# An antibody Fv against a cytoplasmic protein

The target is a cytoplasmic protein, or possibly one domain of it. The Fv covers a glycine-rich loop, the helical segments on either side and the C-terminal tail, a surface that mixes aromatic and charged side chains with exposed backbone.

Target sequence: MQTFMPYPEFKKSAKCLDFRRLGKQRVEAMQVHRIVSGKRTEGGWINHPAVRMWWGSQDALAAYHNAMLYEWIYRGYINNMPKIPHAVDYVMPEFIGNKKFHDSHKSNLLNKDFDYYKKFGWSVERDMPYYWPVQ

Starting Fv: VH: QVHLQQSGAELMKPGASVKISCKATGYTSTDYLWEWVKQRPGHGLEWLGEISPSIGYIHYNEKFKGKATFTTDTSSNTAYMQLSSLTSEDSAVYYCSRSEFKTTDNYWGQGTSVTVSS VL: DIVMTQATPSIPVTPGESVSISCRSNKSVVRLGNLYLLYWFLQRPGQSPRLLIFRATNRASGVPDRFSGSGSGTAFTLRISRVEAADVGIYFCLQLSKTTHTFGAGTKLELK

The predicted pose of the binder on its target:
Amino acid sequence: MQTFMPYPEFKKSAKCLDFRRLGKQRVEAMQVHRIVSGKRTEGGWINHPAVRMWWGSQDALAAYHNAMLYEWIYRGYINNMPKIPHAVDYVMPEFIGNKKFHDSHKSNLLNKDFDYYKKFGWSVERDMPYYWPVQ
Amino acid sequence: QVHLQQSGAELMKPGASVKISCKATGYTSTDYLWEWVKQRPGHGLEWLGEISPSIGYIHYNEKFKGKATFTTDTSSNTAYMQLSSLTSEDSAVYYCSRSEFKTTDNYWGQGTSVTVSS
Amino acid sequence: DIVMTQATPSIPVTPGESVSISCRSNKSVVRLGNLYLLYWFLQRPGQSPRLLIFRATNRASGVPDRFSGSGSGTAFTLRISRVEAADVGIYFCLQLSKTTHTFGAGTKLELK
């Protein structure tokens, strides 16, 4: 489980994702939003670092989800998921713009599909562990 | 049905290192979080940090960074904690705990007593 | 840093009585929707801690309904109705924050 952000801009991150990552991110971002908004209370997923990083940032996460959804539709794929309403003037989480955070996501995307992601010319170390912004 | 078995008590000298093991048996999920907790008389419980091997995640309580080191052996379903540069402040009972991501179940080992004496 | 305070270190009790155990924090405990990330544990004599209550109000599996949790913000309560001899031990609250987890110092429940 991860919300991929190679860039601090949600729309730019959505535009760079390959088909498989983009499709999955729409669903995973919605599921994480349900947890951090208190709508999903079963299980222990609340403690997963990919969820914990969004604690207190549900409106920003909704904006992230909607950016993934917009790109999915823009590419011409079929969509049955609704947009998530959020405050217009939401605050970005502290990890947005952190170079180590975004570079770790670039590095992991390269490992998932090097042939696709090499075209972006990212100068990051290969095999970086994820930077989990819960420390 | 999950059982956590910790390694036995340790009597240690100052400046040494010790490694505590915690082995899980029974039916377990693949998505889980190991936690380590310190208990001293008069100091209650202190959270040392956590590790999840399935997602490559380690998080140390800042107070214990450099003191405690967490590792795992997934093939034996075992978590380890190493304490370095032991002092009398490290004399305590240490617990491993395990939480599942898919359930609210939480399991604890029996504790490992570490005694540091001159 | 969130500091958890259990102001009462020990409570003497007779079986059959009801008791309330308090836990207070210096800052609001993390809230997600209407859920507070506040947990209660019991450590019986000679045993490891075990989870009783998660997210302030939810009983863990196998925990009798005579245990209940309540509270919000900075003040939380564990209530035990019809105390039994097996309920003797130390009760800890725990808060989960983004960066660390903090236990209270504990409240010992003792037979009188």
């Amino acid at each position: 489980m991860q919300t991929f952000m190679p860039y601090p801009e949600f729309k730019k991150s959505a535009k760079c994702l390959d088909f498989r990552r983009l499709g999955k991110q729409r669903v995973e971002a919605m599921q994480v939003h349900r947890i951090v908004s208190g709508k999903r209370t079963e299980g222990g997923w609340i403690n997963h670092p990919a969820v914990r990083m969004w604690w207190g940032s549900q409106d920003a996460l909704a904006a992230y989800h909607n950016a993934m959804l917009y790109e999915w539709i823009y590419r011409g794929y079929i969509n049955n998921m609704p947009k998530i309403p959020h405050a217009v003037d939401y605050v970005m989480p502290e990890f947005i713009g952190n170079k180590k955070f975004h570079d770790s996501h670039k590095s992991n995307l390269l490992n998932k599909d090097f042939d696709y992601y090499k075209k972006f010319g990212w100068s990051v170390e290969r095999d970086m562990p994820y930077y989990w912004p819960v420390q | 049905q999950v059982h956590l078995q910790q390694s036995g008590a340790e009597l240690m000298k100052p400046g040494a290192s010790v490694k505590i093991s915690c082995k899980a048996t029974g039916y377990t999920s693949t998505d889980y979080l190991w936690e380590w907790v310190k208990q001293r008389p008069g100091h209650g419980l202190e959270w040392l940090g956590e590790i999840s091997p399935s997602i490559g995640y380690i998080h140390y309580n800042e107070k214990f960074k450099g003191k405690a080191t967490f590792t795992t052996d997934t093939s034996s379903n075992t978590a380890y904690m190493q304490l370095s540069s032991l002092t009398s402040e490290d004399s305590a009972v240490y617990y491993c705990s395990r939480s599942e991501f898919k359930t609210t179940d939480n399991y604890w080992g029996q504790g490992t007593s570490v005694t540091v004496s001159s | 840093d969130i500091v958890m305070t259990q102001a009462t270190p020990s409570i003497p009790v007779t079986p059959g009585e009801s008791v309330s155990i308090s836990c207070r924090s210096n800052k609001s405990v993390v809230r997600l929707g209407n859920l507070y990330l506040l947990y209660w544990f019991l450590q019986r004599p000679g045993q490891s801690p075990r989870l009783l209550i998660f997210r302030a109000t939810n009983r863990a599996s196998g925990v009798p309904d005579r245990f209940s949790g309540s509270g919000s913000g900075t003040a939380f309560t564990l209530r035990i109705s019809r105390v039994e001899a097996a309920d003797v031990g130390i009760y800890f609250c725990l808060q989960l924050s983004k960066t660390t987890h903090t236990f209270g110092a504990g409240t010992k429940l003792e037979l009188k």

All structures and binding effects here come from computation, and none has been measured. Binder residues carry H: or L: for the heavy or light chain, target residues have no prefix, and numbering is sequential along each chain. Each variant is built on the parent sequence, the best design so far.

## Variant 1

The effect of E to W at position H:50 and K to G at H:102 is a large drop in predicted binding. H:E50 forms a salt bridge with R52, whereas the tryptophan lies against H48 and P49. The glycine gives up the lysine's packing on W45, and the whole pose shifts. Added bulk seems a poor exchange for the charge pair, though either substitution could be responsible.

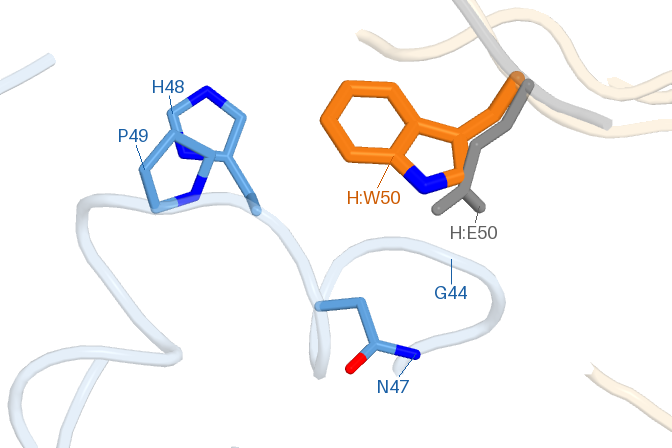
E to W at H:50 near G44, N47, H48 and P49, with the old binder laid onto the new pose (old side chain gray, new orange, target blue). These views use one predicted model apiece and draw its polar contacts as dashes; the discussion ignores those that don't recur across predictions.

## Variant 2

Applied to the parent sequence, Y to F at H:57, S to E at H:99, T to P at H:104 and L to I at L:37 are predicted to favor binding. H:E99 hydrogen-bonds to N47, where the shorter serine has no lasting contact. The others keep their partners: H:F57 on P49, W132 and V134, H:P104 on G43, and L:I37 on W55. CDR-H3 loses backbone hydrogen bonds to G44 and W45. Reaching N47 plausibly compensates, but it is not tested alone. All four substitutions carry forward.

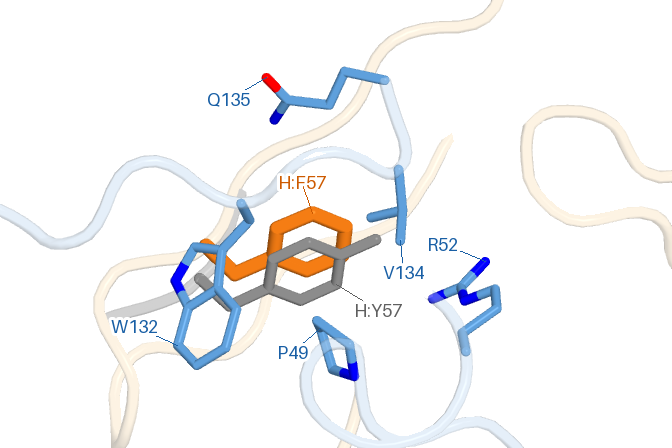
Y to F at H:57, with P49, W132 and V134.

## Variant 3

In the presence of T to V at H:103, L to S at L:32 and L to P at L:96, modelled binding appears greatly diminished. L:L32 sits against a hydrophobic cluster of V36, I46 and W55. Serine hydrogen-bonds to the backbone of I35 and V36 but no longer reaches I46 or W55. The other two positions only graze the target, so I suspect the lost packing, although proline could also strain CDR-L3.

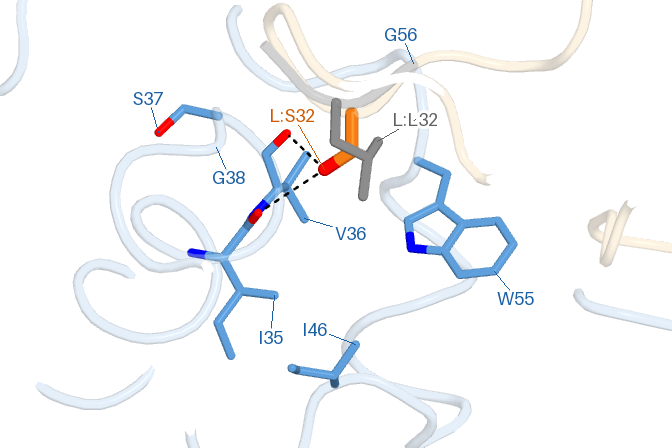
L to S at L:32, with I35, V36, I46 and W55.

## Variant 4

Predicted affinity following G to Q at H:56 and L to R at L:96 turns out higher. Both original residues are marginal to the interface. Now the glutamine rests on P129 and the arginine on N47, while L:R55 and L:K98 add hydrogen bonds with T41 and R52, respectively. Long polar side chains probably suit these sites because they can span the gap to the target. Both join the parent sequence.

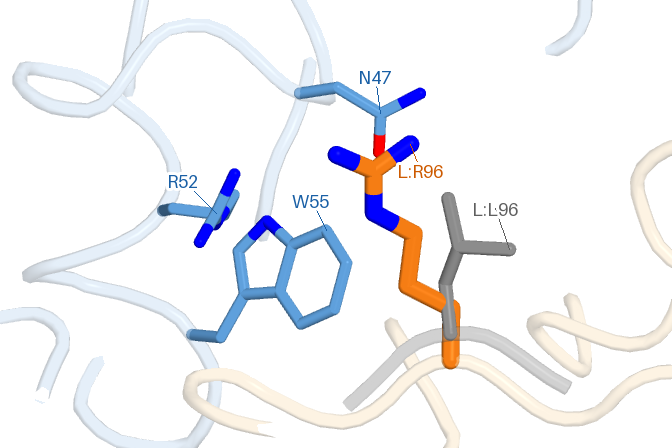
L to R at L:96, with N47, R52 and W55.

## Variant 5

The effect of L to I at H:33 and F to N at H:57 is sharply reduced engagement in the model. H:33 only brushes R52 either way. Asparagine at H:57 still meets P49 and W132 but loses V134, as does L:K98. A small amide is probably a poor replacement for an aromatic ring on this nonpolar patch.

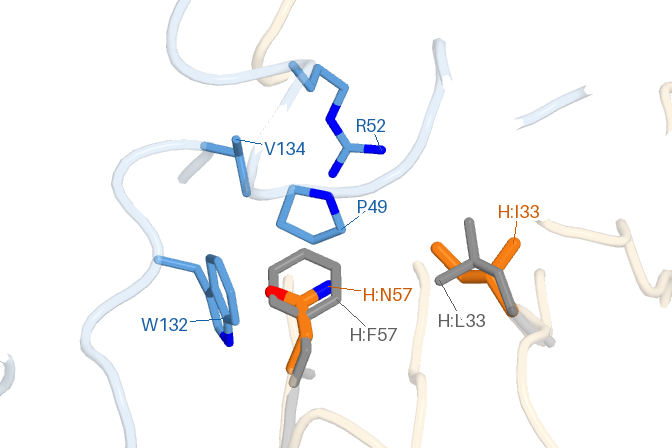
F to N at H:57 and L to I at H:33, with P49, R52, W132 and V134.

## Variant 6

Applied together, V to L at L:30, G to S at L:33 and R to L at L:96 strongly disfavor predicted binding. L:30 stays on W55, and the serine gains a hydrogen bond to the S37 backbone. Leucine at L:96 trades N47 for W55, and the bonds from L:N58 to T41 and L:K98 to R52 disappear. Removing the arginine is a likely cost, consistent with variant 4.

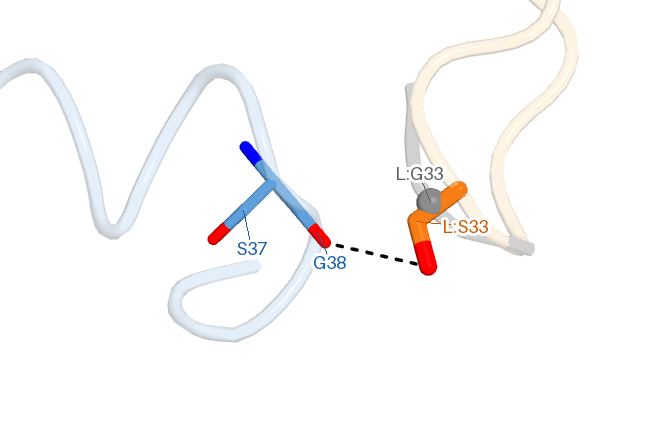
G to S at L:33, beside S37 and G38.

## Variant 7

With D to T at H:31, L to T at L:32 and S to P at L:97, computed binding appears diminished. H:31 and L:97 remain peripheral. Threonine at L:32 keeps V36 and W55 but cedes I46 to L:I37, and CDR-L3 loses contacts with V134 and Q135. Either the smaller side chain in the cluster or the proline's constraint on CDR-L3 could explain the result.

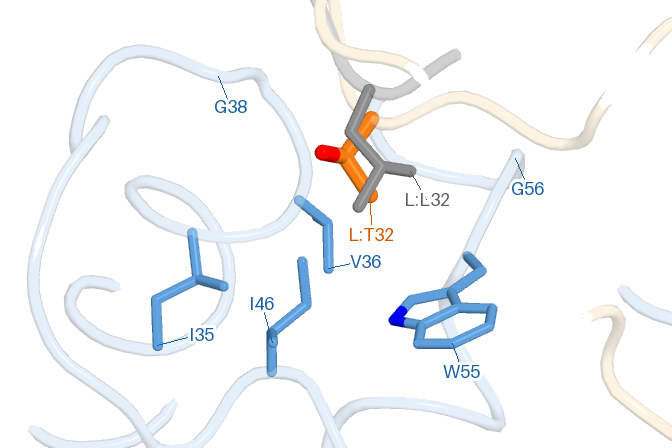
L to T at L:32, with V36, I46 and W55.

## Variant 8

Expected affinity following L to T at L:32 and N to E at L:58 turns out much lower. The threonine again falls short of I46. L:N58 hydrogen-bonds to the T41 backbone, while glutamate, whose side chain cannot donate such a bond, finds no stable partner. L:R55 also lets go of G43. The steeper fall than in variant 7 suggests that the hold of CDR-L2 on this loop matters.

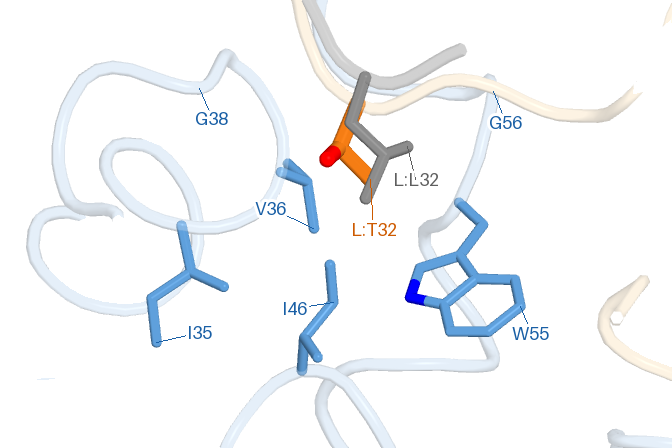
L to T at L:32, among I35, V36, I46 and W55.

## Variant 9

The effect of E to Q at H:50, K to L at H:102, T to N at H:103 and L to I at L:32 is a large predicted loss. Glutamine exchanges the R52 salt bridge for a hydrogen bond to the G44 backbone. H:102 loses its own backbone bond to G44, H:103 drifts out of contact, and L:I32 retains the leucine's partners. Since glutamine is close to glutamate in size, charge may be what counts at H:50, although here, as in variant 1, H:K102 changes too.

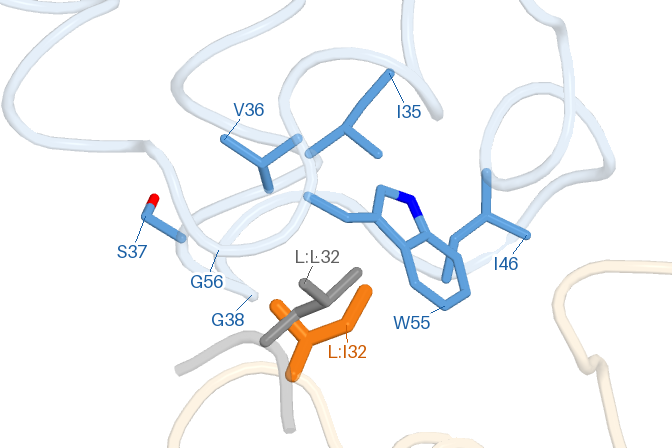
L to I at L:32, with V36, I46 and W55.

## Variant 10

Applied to the parent sequence, F to T at H:101 and R to H at L:96 are predicted to disfavor binding. H:F101 nestles against W45, H48 and P49 and shares a backbone hydrogen bond with W45, whereas threonine hardly reaches the target. The histidine stays engaged, bonding to N47 and leaning on W55, so the missing phenyl ring seems the likelier cause.

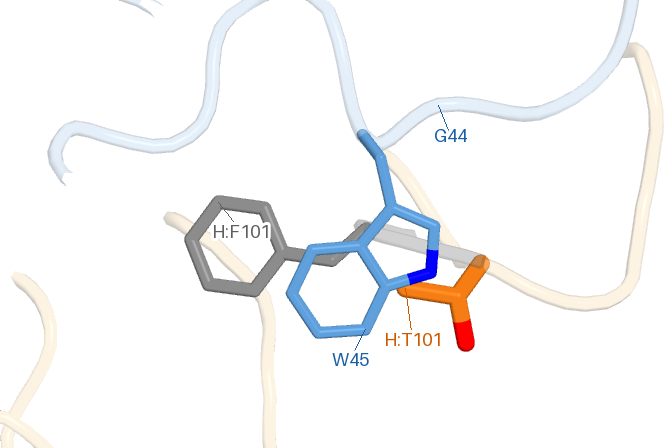
F to T at H:101 near G44 and W45, with the old binder laid onto the new pose.

## Variant 11

In the presence of W to M at H:34, S to T at L:97 and T to S at L:99, modelled binding appears enhanced. H:34 has no regular target contact, L:97 still skims W55, and L:S99 keeps Q135 while releasing V134. Nearby, H:L33 gains N47, and L:K98 moves from M53 and V134 to W55. These mixed changes do not explain the gain. All three substitutions carry forward.

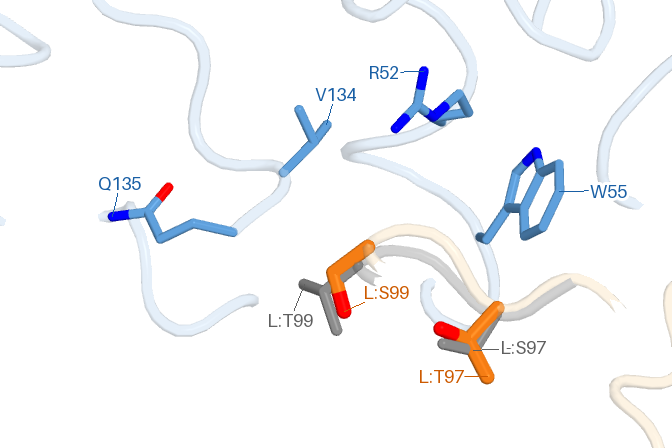
T to S at L:99 and S to T at L:97, with R52, W55, V134 and Q135.

## Variant 12

Computed affinity following Q to M at H:56, F to S at H:57, L to I at L:32 and K to F at L:98 turns out far lower. Methionine loosens the P129 contact. Serine keeps P49 and hydrogen-bonds to W132 but gives up the ring's packing on W132 and V134. L:F98 finds M53 and W132 at the expense of W55 and the lysine's salt bridge with E94. L:I32 preserves its contacts, so the damage probably lies among the other three.

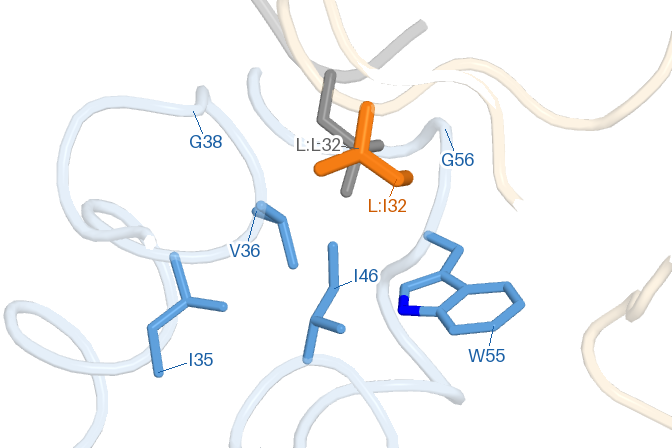
L to I at L:32, among I35, V36, I46 and W55.

## Variant 13

The effect of T to H at H:103 and S to I at L:99 is reduced predicted engagement relative to the parent sequence. H:103 still only grazes G44, and L:99 still rests on Q135. The larger side chains gain no partners, and the contacts offer no reason for the loss.

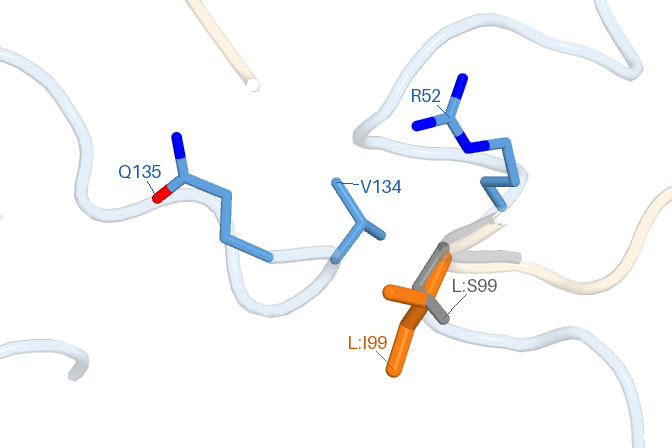
S to I at L:99, with R52, V134 and Q135.

## Variant 14

Applied together, F to T at H:101 and T to I at L:97 strongly disfavor binding in the model. This time the threonine holds W45 through backbone hydrogen bonds and touches H48, but the packing on W45 and P49 is gone. L:I97 leaves the target, and the light chain loses the contacts of L:V30 with W55, L:N58 with T41 and L:K98 with E94. With variant 10, this suggests that H:101 needs its ring.

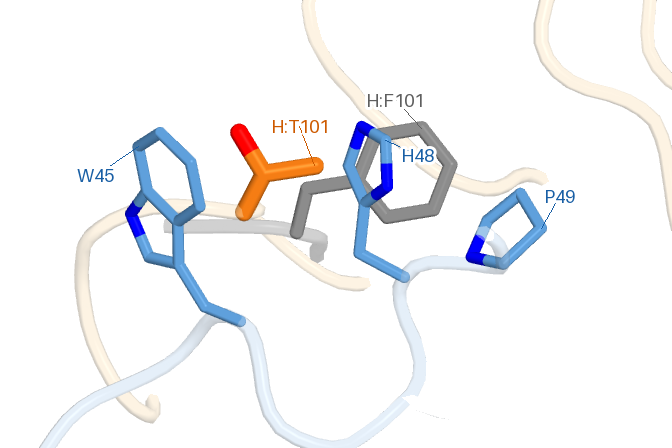
F to T at H:101, with W45, H48 and P49.

## The resulting design

The best design is variant 11, which also carries the substitutions of variants 2 and 4. It is predicted to bind far better than the starting Fv, and its interface is modelled with confidence.

Final Fv: VH: QVHLQQSGAELMKPGASVKISCKATGYTSTDYLMEWVKQRPGHGLEWLGEISPSIQFIHYNEKFKGKATFTTDTSSNTAYMQLSSLTSEDSAVYYCSREEFKTPDNYWGQGTSVTVSS VL: DIVMTQATPSIPVTPGESVSISCRSNKSVVRLGNLYILYWFLQRPGQSPRLLIFRATNRASGVPDRFSGSGSGTAFTLRISRVEAADVGIYFCLQRTKSTHTFGAGTKLELK

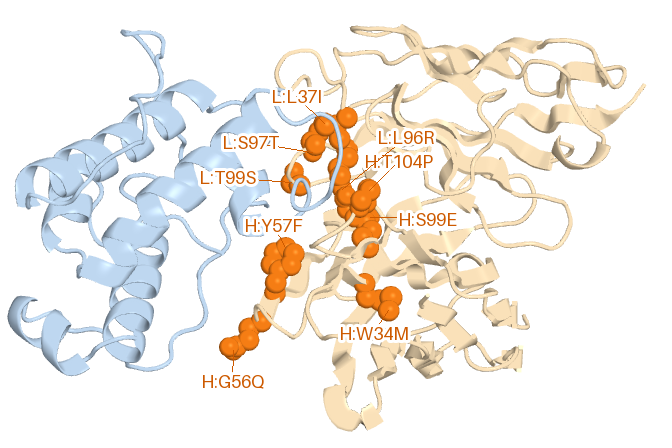
The final complex, with the target pale blue, the binder pale orange and side chains that differ from the start as orange spheres.

## What this target wants

Every variant combines substitutions, so the preferences at single positions are inferences. The predictions favor aromatic rings at H:57, against P49, W132 and V134, and at H:101, against W45, H48 and P49. They also favor leucine at L:32, against V36, I46 and W55. Isoleucine makes the same contacts there but appears only in variants that fare much worse.

Around these anchors, the models prefer complementary charges, with H:E50 facing R52 and L:K98 facing E94. They also prefer long polar side chains that close gaps: H:E99 and L:R96 at N47, and H:Q56 at P129. Hydrogen-bond donors at L:55 and L:58 suit the exposed backbone from T41 to G43.

The predictions argue against small polar residues at the hydrophobic anchors, even when they add hydrogen bonds. They also discourage removing either salt bridge, placing an acid at L:58, and enlarging H:103 and L:99 together.